User: The target is a YCII-related domain-containing protein from Actinomycetota.

Target sequence: MKYAMLIYGDDSQWVDLPGEEKVKLRAEEMPRWVALFEELQKADPDVSGHELDGRTTAKVVRVRDGERIVTDGPFAETKEVVGGVFLADLPDLDEAIRLASQIPVAEMGSIEIRPVVQ

Starting nanobody, numbered sequentially: EVQLLESGGGLVQPGGSLRLSCAASGRDFLLIRMAWFRQAPGKERELVSEINYKGSTDYADSVKGRFTISRDNSKNTLYLQMNSLKPEDTAVYYCNAAVLGRWIFSDYWGQGTLVTVSS

In silico complex, binder last:
């Protein structure tokens, strides 16, 4: 079954870190990402991840009474915003939860998992 | 942001060799892995070979012993040495990179390079 995994996080602490610290923190996560990537690829060779640009690049579009309304920023002003997405064909929801729990961001942010309608 | 550009494809006779290159431009080397995929007409895209950031490699059974993946980090370039080519190796070959970002990995794909193995 195909699942969407939506990655939510708060980058307010990250953006102010020195570049050297950012590189160090990501390098520390790399072995976990390699292991997780291998599991995802085995389950779905076509799995891909897509990181979204920062919250200030977001546009929200609505149509009300025939009028297009465009606003800046994410849909809701929240501490965590969507920063990325996986789509993966996985055996079941329990496996999707197990793999999502291995995403490093899950320790400080949130992973929302939803089945894709067939 | 990473851009991938493949080169080295072409027409070759069975038993011949080609070396594919993929030049990566953009950021410095938080690459989870780089890989070669291929897609023959009417078939699904398949993984050919991959190399992770520590240099560990893996190969599809159909190419083991004939293809060698390698990476030159000083030039940000991925290679695929293809020896003992067969008609079944005819495909568009794509460079792929899984890049570690802030939250997630992202996939980047090249435009592909055509390899034709024919008499």
């Amino acid at each position: 079954m195909k699942y969407a995994m939506l990655i939510y996080g708060d980058d307010s602490q990250w953006v102010d870190l020195p570049g050297e610290e950012k590189v160090k923190l990501r390098a520390e996560e790399m072995p976990r990402w390699v292991a997780l990537f291998e599991e995802l690829q085995k389950a779905d060779p076509d799995v891909s991840g897509h990181e979204l640009d920062g919250r200030t690049t977001a546009k929200v579009v609505r149509v009300r009474d025939g009028e297009r309304i465009v606003t800046d920023g994410p849909f809701a002003e929240t501490k965590e915003v969507v920063g990325g997405v996986f789509l993966a064909d996985l055996p079941d929801l329990d496996e999707a939860i197990r793999l999502a729990s291995q995403i490093p961001v899950a320790e400080m942010g949130s992973i929302e998992i939803r089945p894709v309608v067939q | 942001e990473v851009q991938l550009l493949e080169s080295g494809g072409g027409l070759v006779q069975p038993g011949g060799s080609l070396r594919l290159s993929c030049a990566a431009s953009g950021r410095d080397f938080l690459l989870i892995r780089m890989a070669w995929f291929r897609q023959a007409p009417g078939k699904e895209r398949e993984l050919v070979s991959e190399i992770n950031y520590k240099g560990s490699t893996d190969y599809a059974d159909s190419v083991k012993g004939r293809f060698t993946i390698s990476r030159d980090n000083s030039k940000n370039t991925l290679y695929l040495q293809m020896n003992s080519l067969k008609p079944e190796d005819t495909a568009v070959y794509y460079c792929n990179a899984a890049v570690l970002g802030r939250w997630i990995f992202s996939d980047y794909w090249g435009q592909g390079t055509l390899v034709t193995v024919s008499s």

Expert: All structures and binding outcomes here are predictions, with no measurements behind them.

User: Would R102Y+I104V+F105K+D107Y leave the nanobody binding any differently?

Expert: Yes, far more weakly by prediction, with no reliable pose. In the starting binder's CDR3, Ile104 rests against target Ile7, Trp33 and Phe86, and Phe105 against target Trp33, Phe37 and Phe86. Shrinking one and charging the other probably suits this hydrophobic patch poorly, though no substitution is isolated.

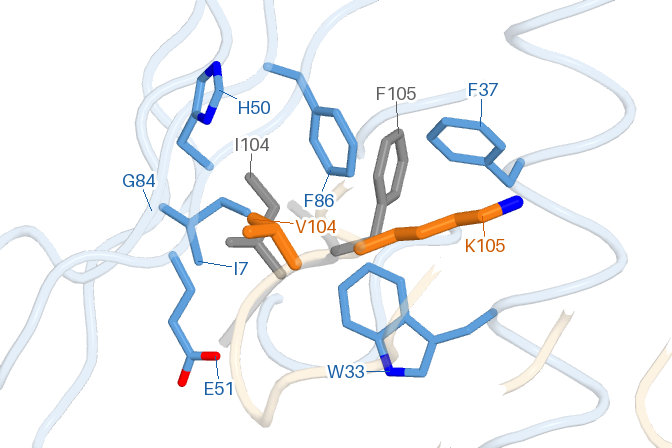
I104V and F105K near target Ile7, Trp33, Phe37 and Phe86, with old side chains gray, new ones orange and target residues blue. The close-ups each come from a single predicted structure, whose polar contacts are dashed; the discussion ignores those that don't recur across predictions.

User: Does L31N+R33I+F105Y+D107M confer improved recognition?

Expert: No, predicted recognition worsens. Binder Ile33 lacks the arginine's hydrogen bond to target Gln41, and binder Met107 trades a backbone bond with target Gly49 for nonpolar contacts. Binder Tyr105 keeps its aromatic neighbors but leaves target Ser48 and Gly49. Any of these could contribute.

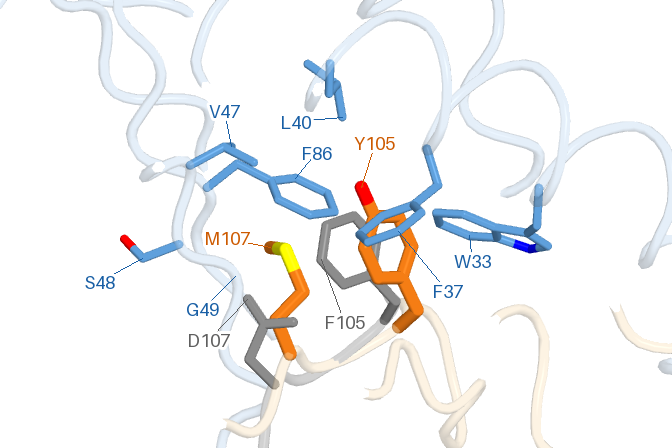
F105Y and D107M near target Trp33, Phe37, Gly49 and Phe86.

User: Tell me plainly whether R33G+W103F helps or harms binding.

Expert: It harms predicted binding. Glycine at binder position 33 gives up target Phe37 and Gln41, while binder Phe103 stays roughly where tryptophan sits, by target Asp11 and Val105. The missing side chain at 33 is a plausible cause.

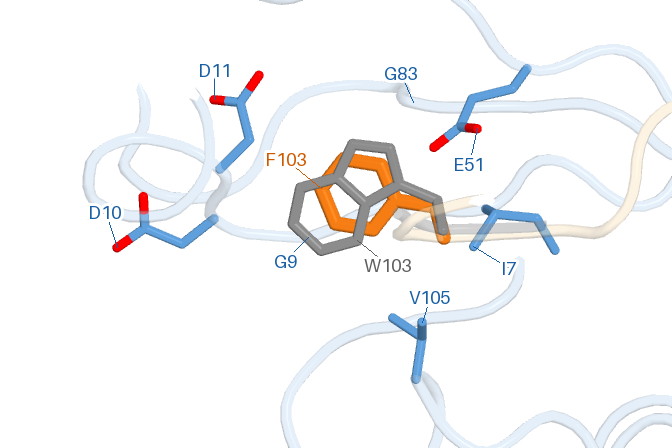
W103F near target Ile7, Asp11, Glu51 and Val105.

User: How should R33P+L100M be ranked against the parent sequence?

Expert: Far below it, with no dependable pose predicted. The parent's Leu100 lies against target Arg26, Met30 and Trp33. Methionine might fit less well, or proline, which lacks a backbone NH, might distort the end of the binder's CDR1.

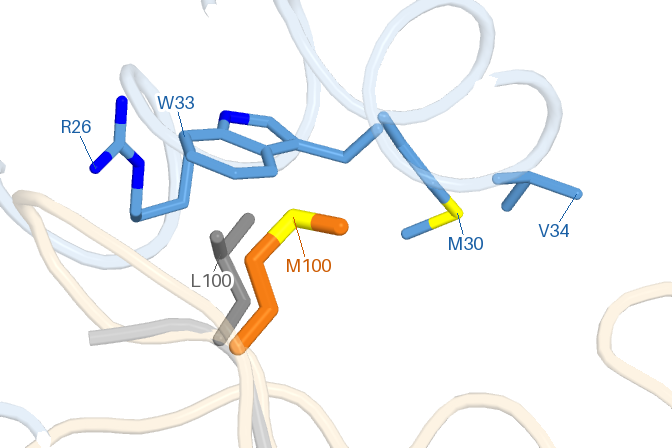
L100M near target Arg26, Met30, Trp33 and Val34.

User: Does D107T disrupt association with the target?

Expert: No, predicted association is promoted, and this becomes the parent sequence. Binder Thr107 keeps the backbone pairing with target Gly49, adds a side-chain hydrogen bond to that backbone and touches target Ser48. Threonine favors extended conformations, which probably suits this target strand. Binder Arg45 also gains a salt bridge to target Asp46.

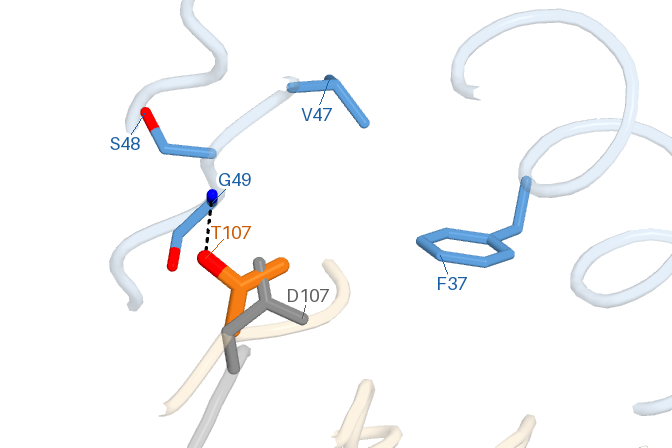
D107T near target Phe37, Val47, Ser48 and Gly49.

User: Is L30Q+L31V+Y53T+S106A better, worse or the same?

Expert: Worse, as modelled. Binder Tyr53 in CDR2 covers target Met30 and Val34, which threonine fails to reach. Binder Ala106 lacks serine's hydroxyl for bonding to the target Glu51 backbone, and binder Gln30 loses target Arg26. These losses may add up.

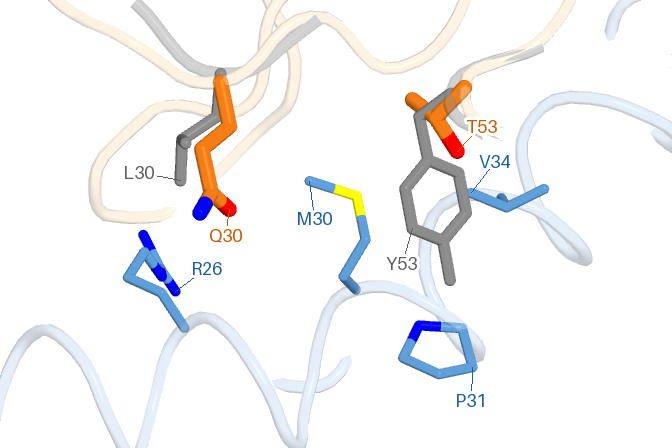
L30Q and Y53T near target Arg26, Met30 and Val34.

User: Would L30Y+I32F+G101H+I104L change binding?

Expert: Yes, it is predicted to be far weaker, with no trustworthy pose. In the parent, Ile32 meets target Val34 and Phe37, Gly101 bonds through its backbone to target Arg26, and Ile104 nestles against the target's strands. Three added rings and a differently branched side chain may crowd these sites.

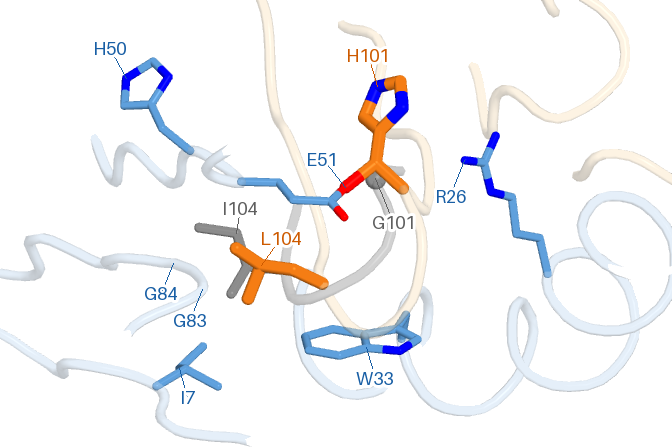
I104L and G101H near target Ile7, Arg26, Trp33 and Glu51.

User: Does L30S+W103R improve recognition?

Expert: Yes, predicted recognition improves, and both substitutions join the parent sequence. Binder Ser30 hydrogen-bonds to target Arg26, where leucine offers only nonpolar contact. Binder Arg103 leaves tryptophan's site by target Asp10 and Asp11, lies along target Trp14 and Leu25, and forms a salt bridge with target Glu29. Positive charge plausibly suits this acidic area, but the pair shares the credit.

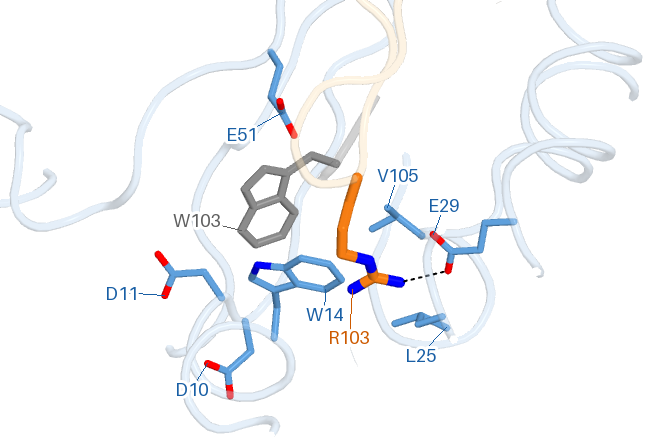
W103R near target Asp11, Trp14, Leu25 and Glu29.

User: Plainly, does K54L help or harm?

Expert: Neither, really, by prediction, so the parent stays. Neither lysine nor leucine at this binder CDR2 position keeps contact with the target, which probably explains the indifference.

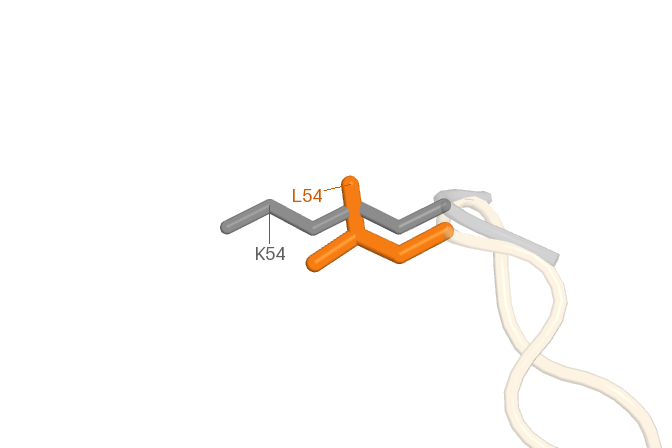
K54L, with no target residue close enough to draw.

User: Where does L31M+R33P+Y53I+F105Y rank?

Expert: Far below the parent sequence in predicted binding. Binder Pro33 loses target Phe37 and Gln41, binder Ile53 loses target Met30, and binder Tyr105 loses target Leu40, Gly49 and Phe86. Tyrosine's hydroxyl may be unwelcome in that nonpolar patch. Both Pro33 variants fare very poorly, though each carries other substitutions.

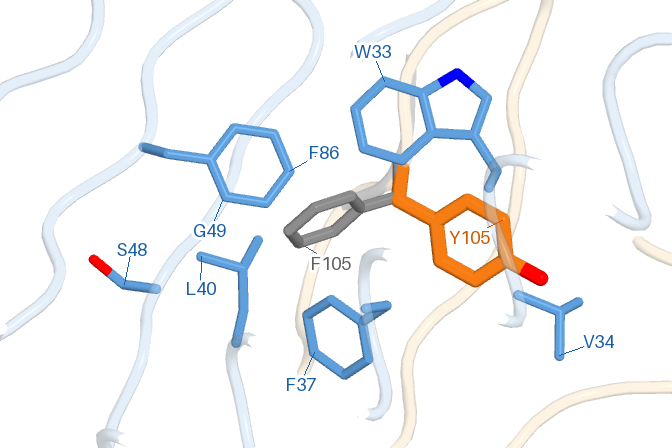
F105Y near target Trp33, Phe37, Leu40 and Phe86.

User: Does R33I+S56R disrupt association?

Expert: No, predicted association is essentially unaffected, and the parent stays. Binder Ile33 touches target Phe37 and Glu38 but gives up the bond to target Gln41. Binder Arg56, unlike serine, reaches target Glu38 for a salt bridge, while binder Glu50 comes near that same negative charge. Gains and losses may cancel.

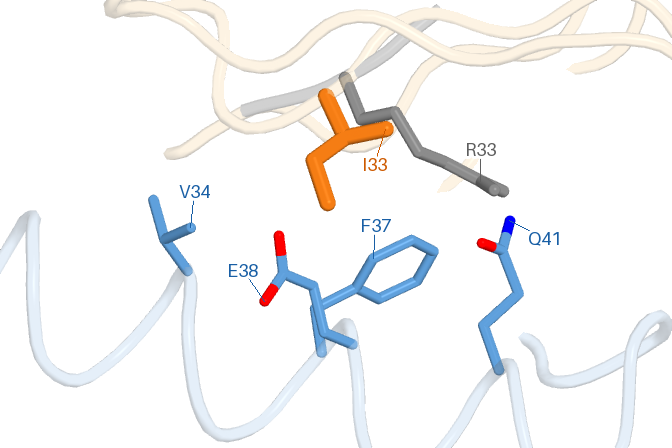
R33I near target Val34, Phe37, Glu38 and Gln41.

User: Is R33I+R103F better, worse or the same?

Expert: Worse, by prediction. Binder Ile33 sits as in the previous round. Binder Phe103 touches target Asp11 and Val105, forfeiting arginine's salt bridge to target Glu29 and its contacts with target Trp14 and Leu25. That points toward position 103, although Arg56 is also absent this time.

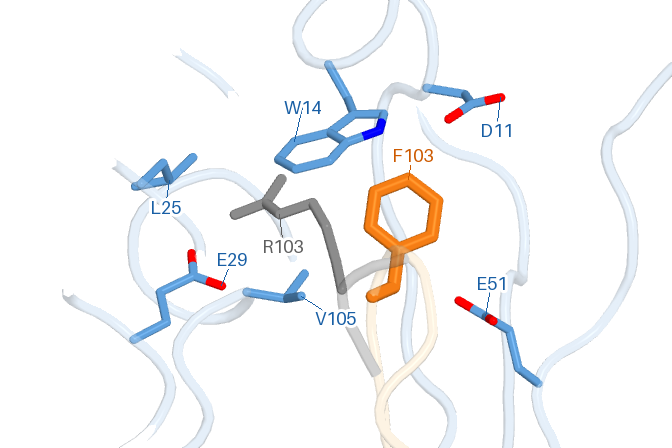
R103F near target Asp11, Trp14, Glu29 and Val105.

User: Would N52D leave binding any different?

Expert: No, it is predicted to be essentially unchanged, and is not kept. Binder Asn52 only grazes target Glu38 and aspartate makes no lasting contact, so little seems at stake.

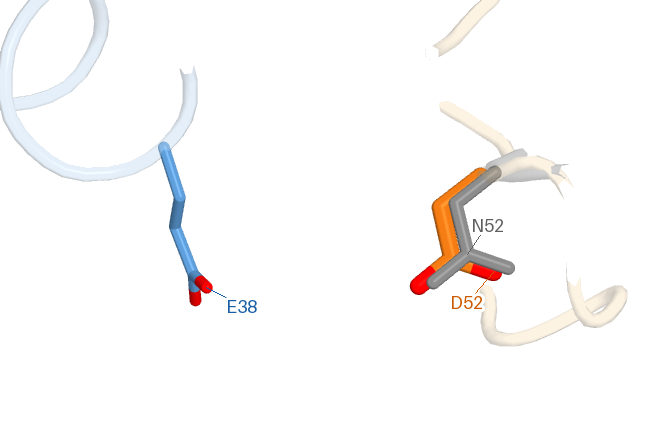
N52D near target Glu38.

User: Does I32V confer improved recognition?

Expert: No, predicted recognition worsens. Binder Ile32 spans target Met30, Val34 and Phe37, whereas valine, one carbon smaller, misses Phe37. Binder Ser30 also slips off target Met30. Isoleucine's extra reach appears useful along this helix.

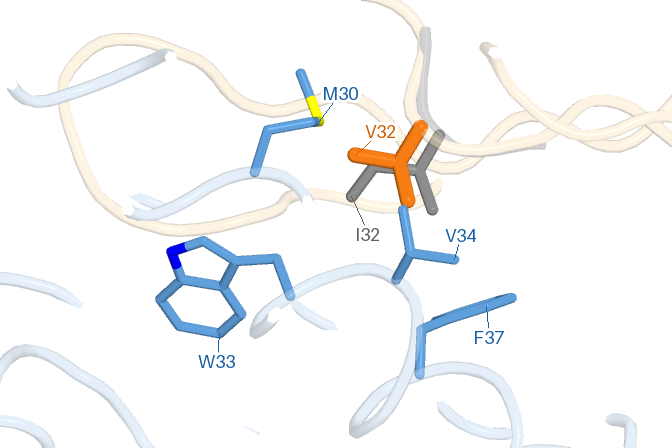
I32V near target Met30, Trp33, Val34 and Phe37.

User: Does D58N help or harm?

Expert: Neither, as computed, so the parent stays. Binder position 58 has no stable target contact with either residue, so its charge seems unimportant.

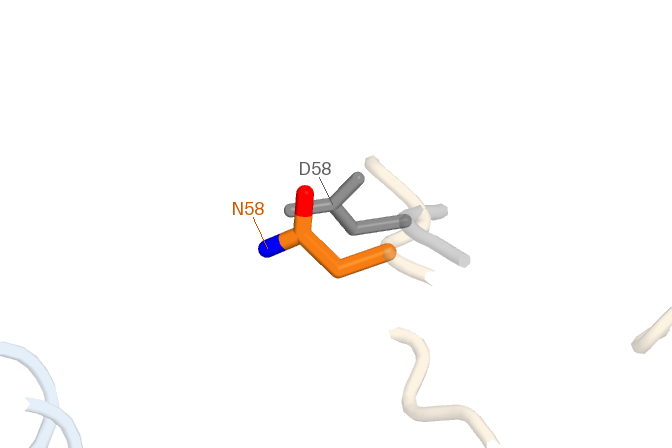
D58N, with no target residue close enough to draw.

User: How does D28S+L31V+R33I+N52D rank?

Expert: Above the parent sequence in predicted binding, and all four substitutions carry forward. Binder Ile33 exchanges the bond to target Gln41 for contact with target Val34, Phe37 and Glu38. Binder Asp52 now touches target Val34, and binder Ile32 shifts from target Phe37 to Trp33. Binder positions 28 and 31 remain peripheral. Closer packing on the helix may help, but N52D alone is neutral and earlier Ile33 variants bring no gain, so the benefit belongs to the combination.

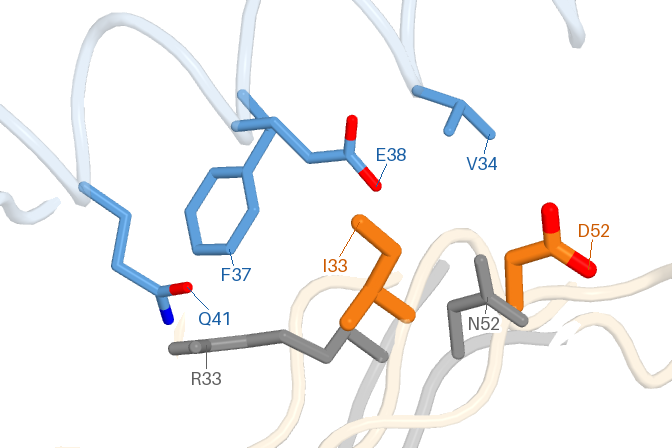
R33I and N52D near target Val34, Phe37, Glu38 and Gln41.

User: Does R102L disrupt association?

Expert: No, predicted association is about the same, and arginine stays. Binder Leu102 loses salt bridges to target Asp11 and Asp53, but keeps the backbone bonds to target Arg26 and Glu51 and rests against Glu51. The backbone may matter more here than the charge.

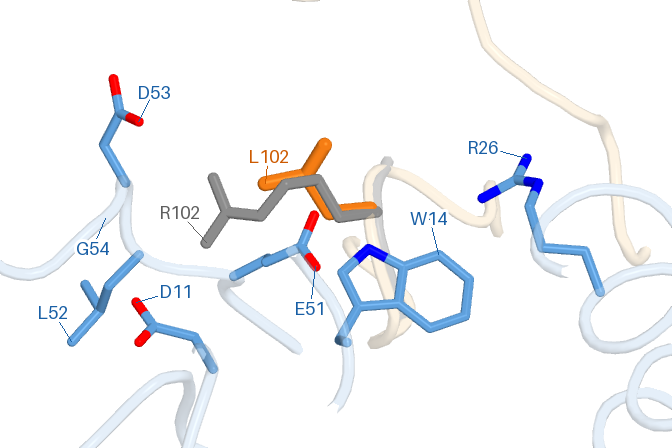
R102L near target Asp11, Arg26, Glu51 and Asp53.

User: Which design is best overall?

Expert: The one combining D28S+L30S+L31V+R33I+N52D+W103R+D107T, which has a confidently modelled interface and is predicted to bind far better than the start.

Its sequence: EVQLLESGGGLVQPGGSLRLSCAASGRSFSVIIMAWFRQAPGKERELVSEIDYKGSTDYADSVKGRFTISRDNSKNTLYLQMNSLKPEDTAVYYCNAAVLGRRIFSTYWGQGTLVTVSS

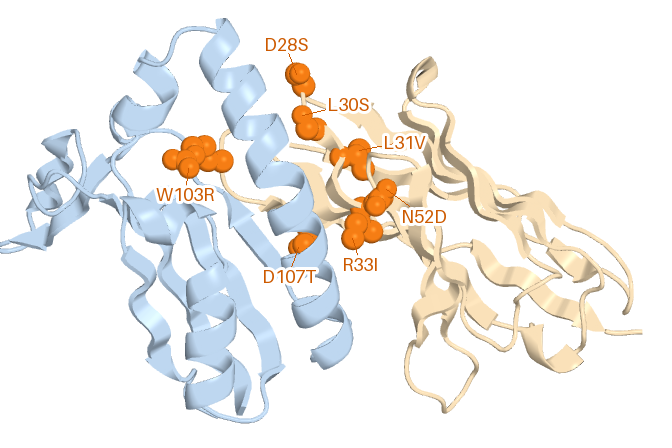
The final complex, with the target pale blue, the binder pale orange and side chains that differ from the start as orange spheres.

User: What does this target want from a binder?

Expert: The predictions favor nonpolar cover for the target helix bearing Met30, Trp33, Val34 and Phe37, supplied by binder Ile32, Ile33, Tyr53 and Leu100. Binder Ile104 and Phe105 extend that cover to target Ile7 and Phe86.

They also favor small hydroxyl side chains, with binder Thr107 and Ser106 bonding to the backbone of target Gly49 and Glu51, and binder Ser30 to target Arg26. Arginine is preferred at binder position 103, beside target Glu29. Binder positions 54, 58 and 102 tolerate the substitutions tried.

The predictions discourage shortening binder Ile32. On the less certain evidence of combined substitutions, they also argue against proline or glycine at binder position 33, polar groups at 105, smaller residues at 53, and bulky rings at 32 and 101.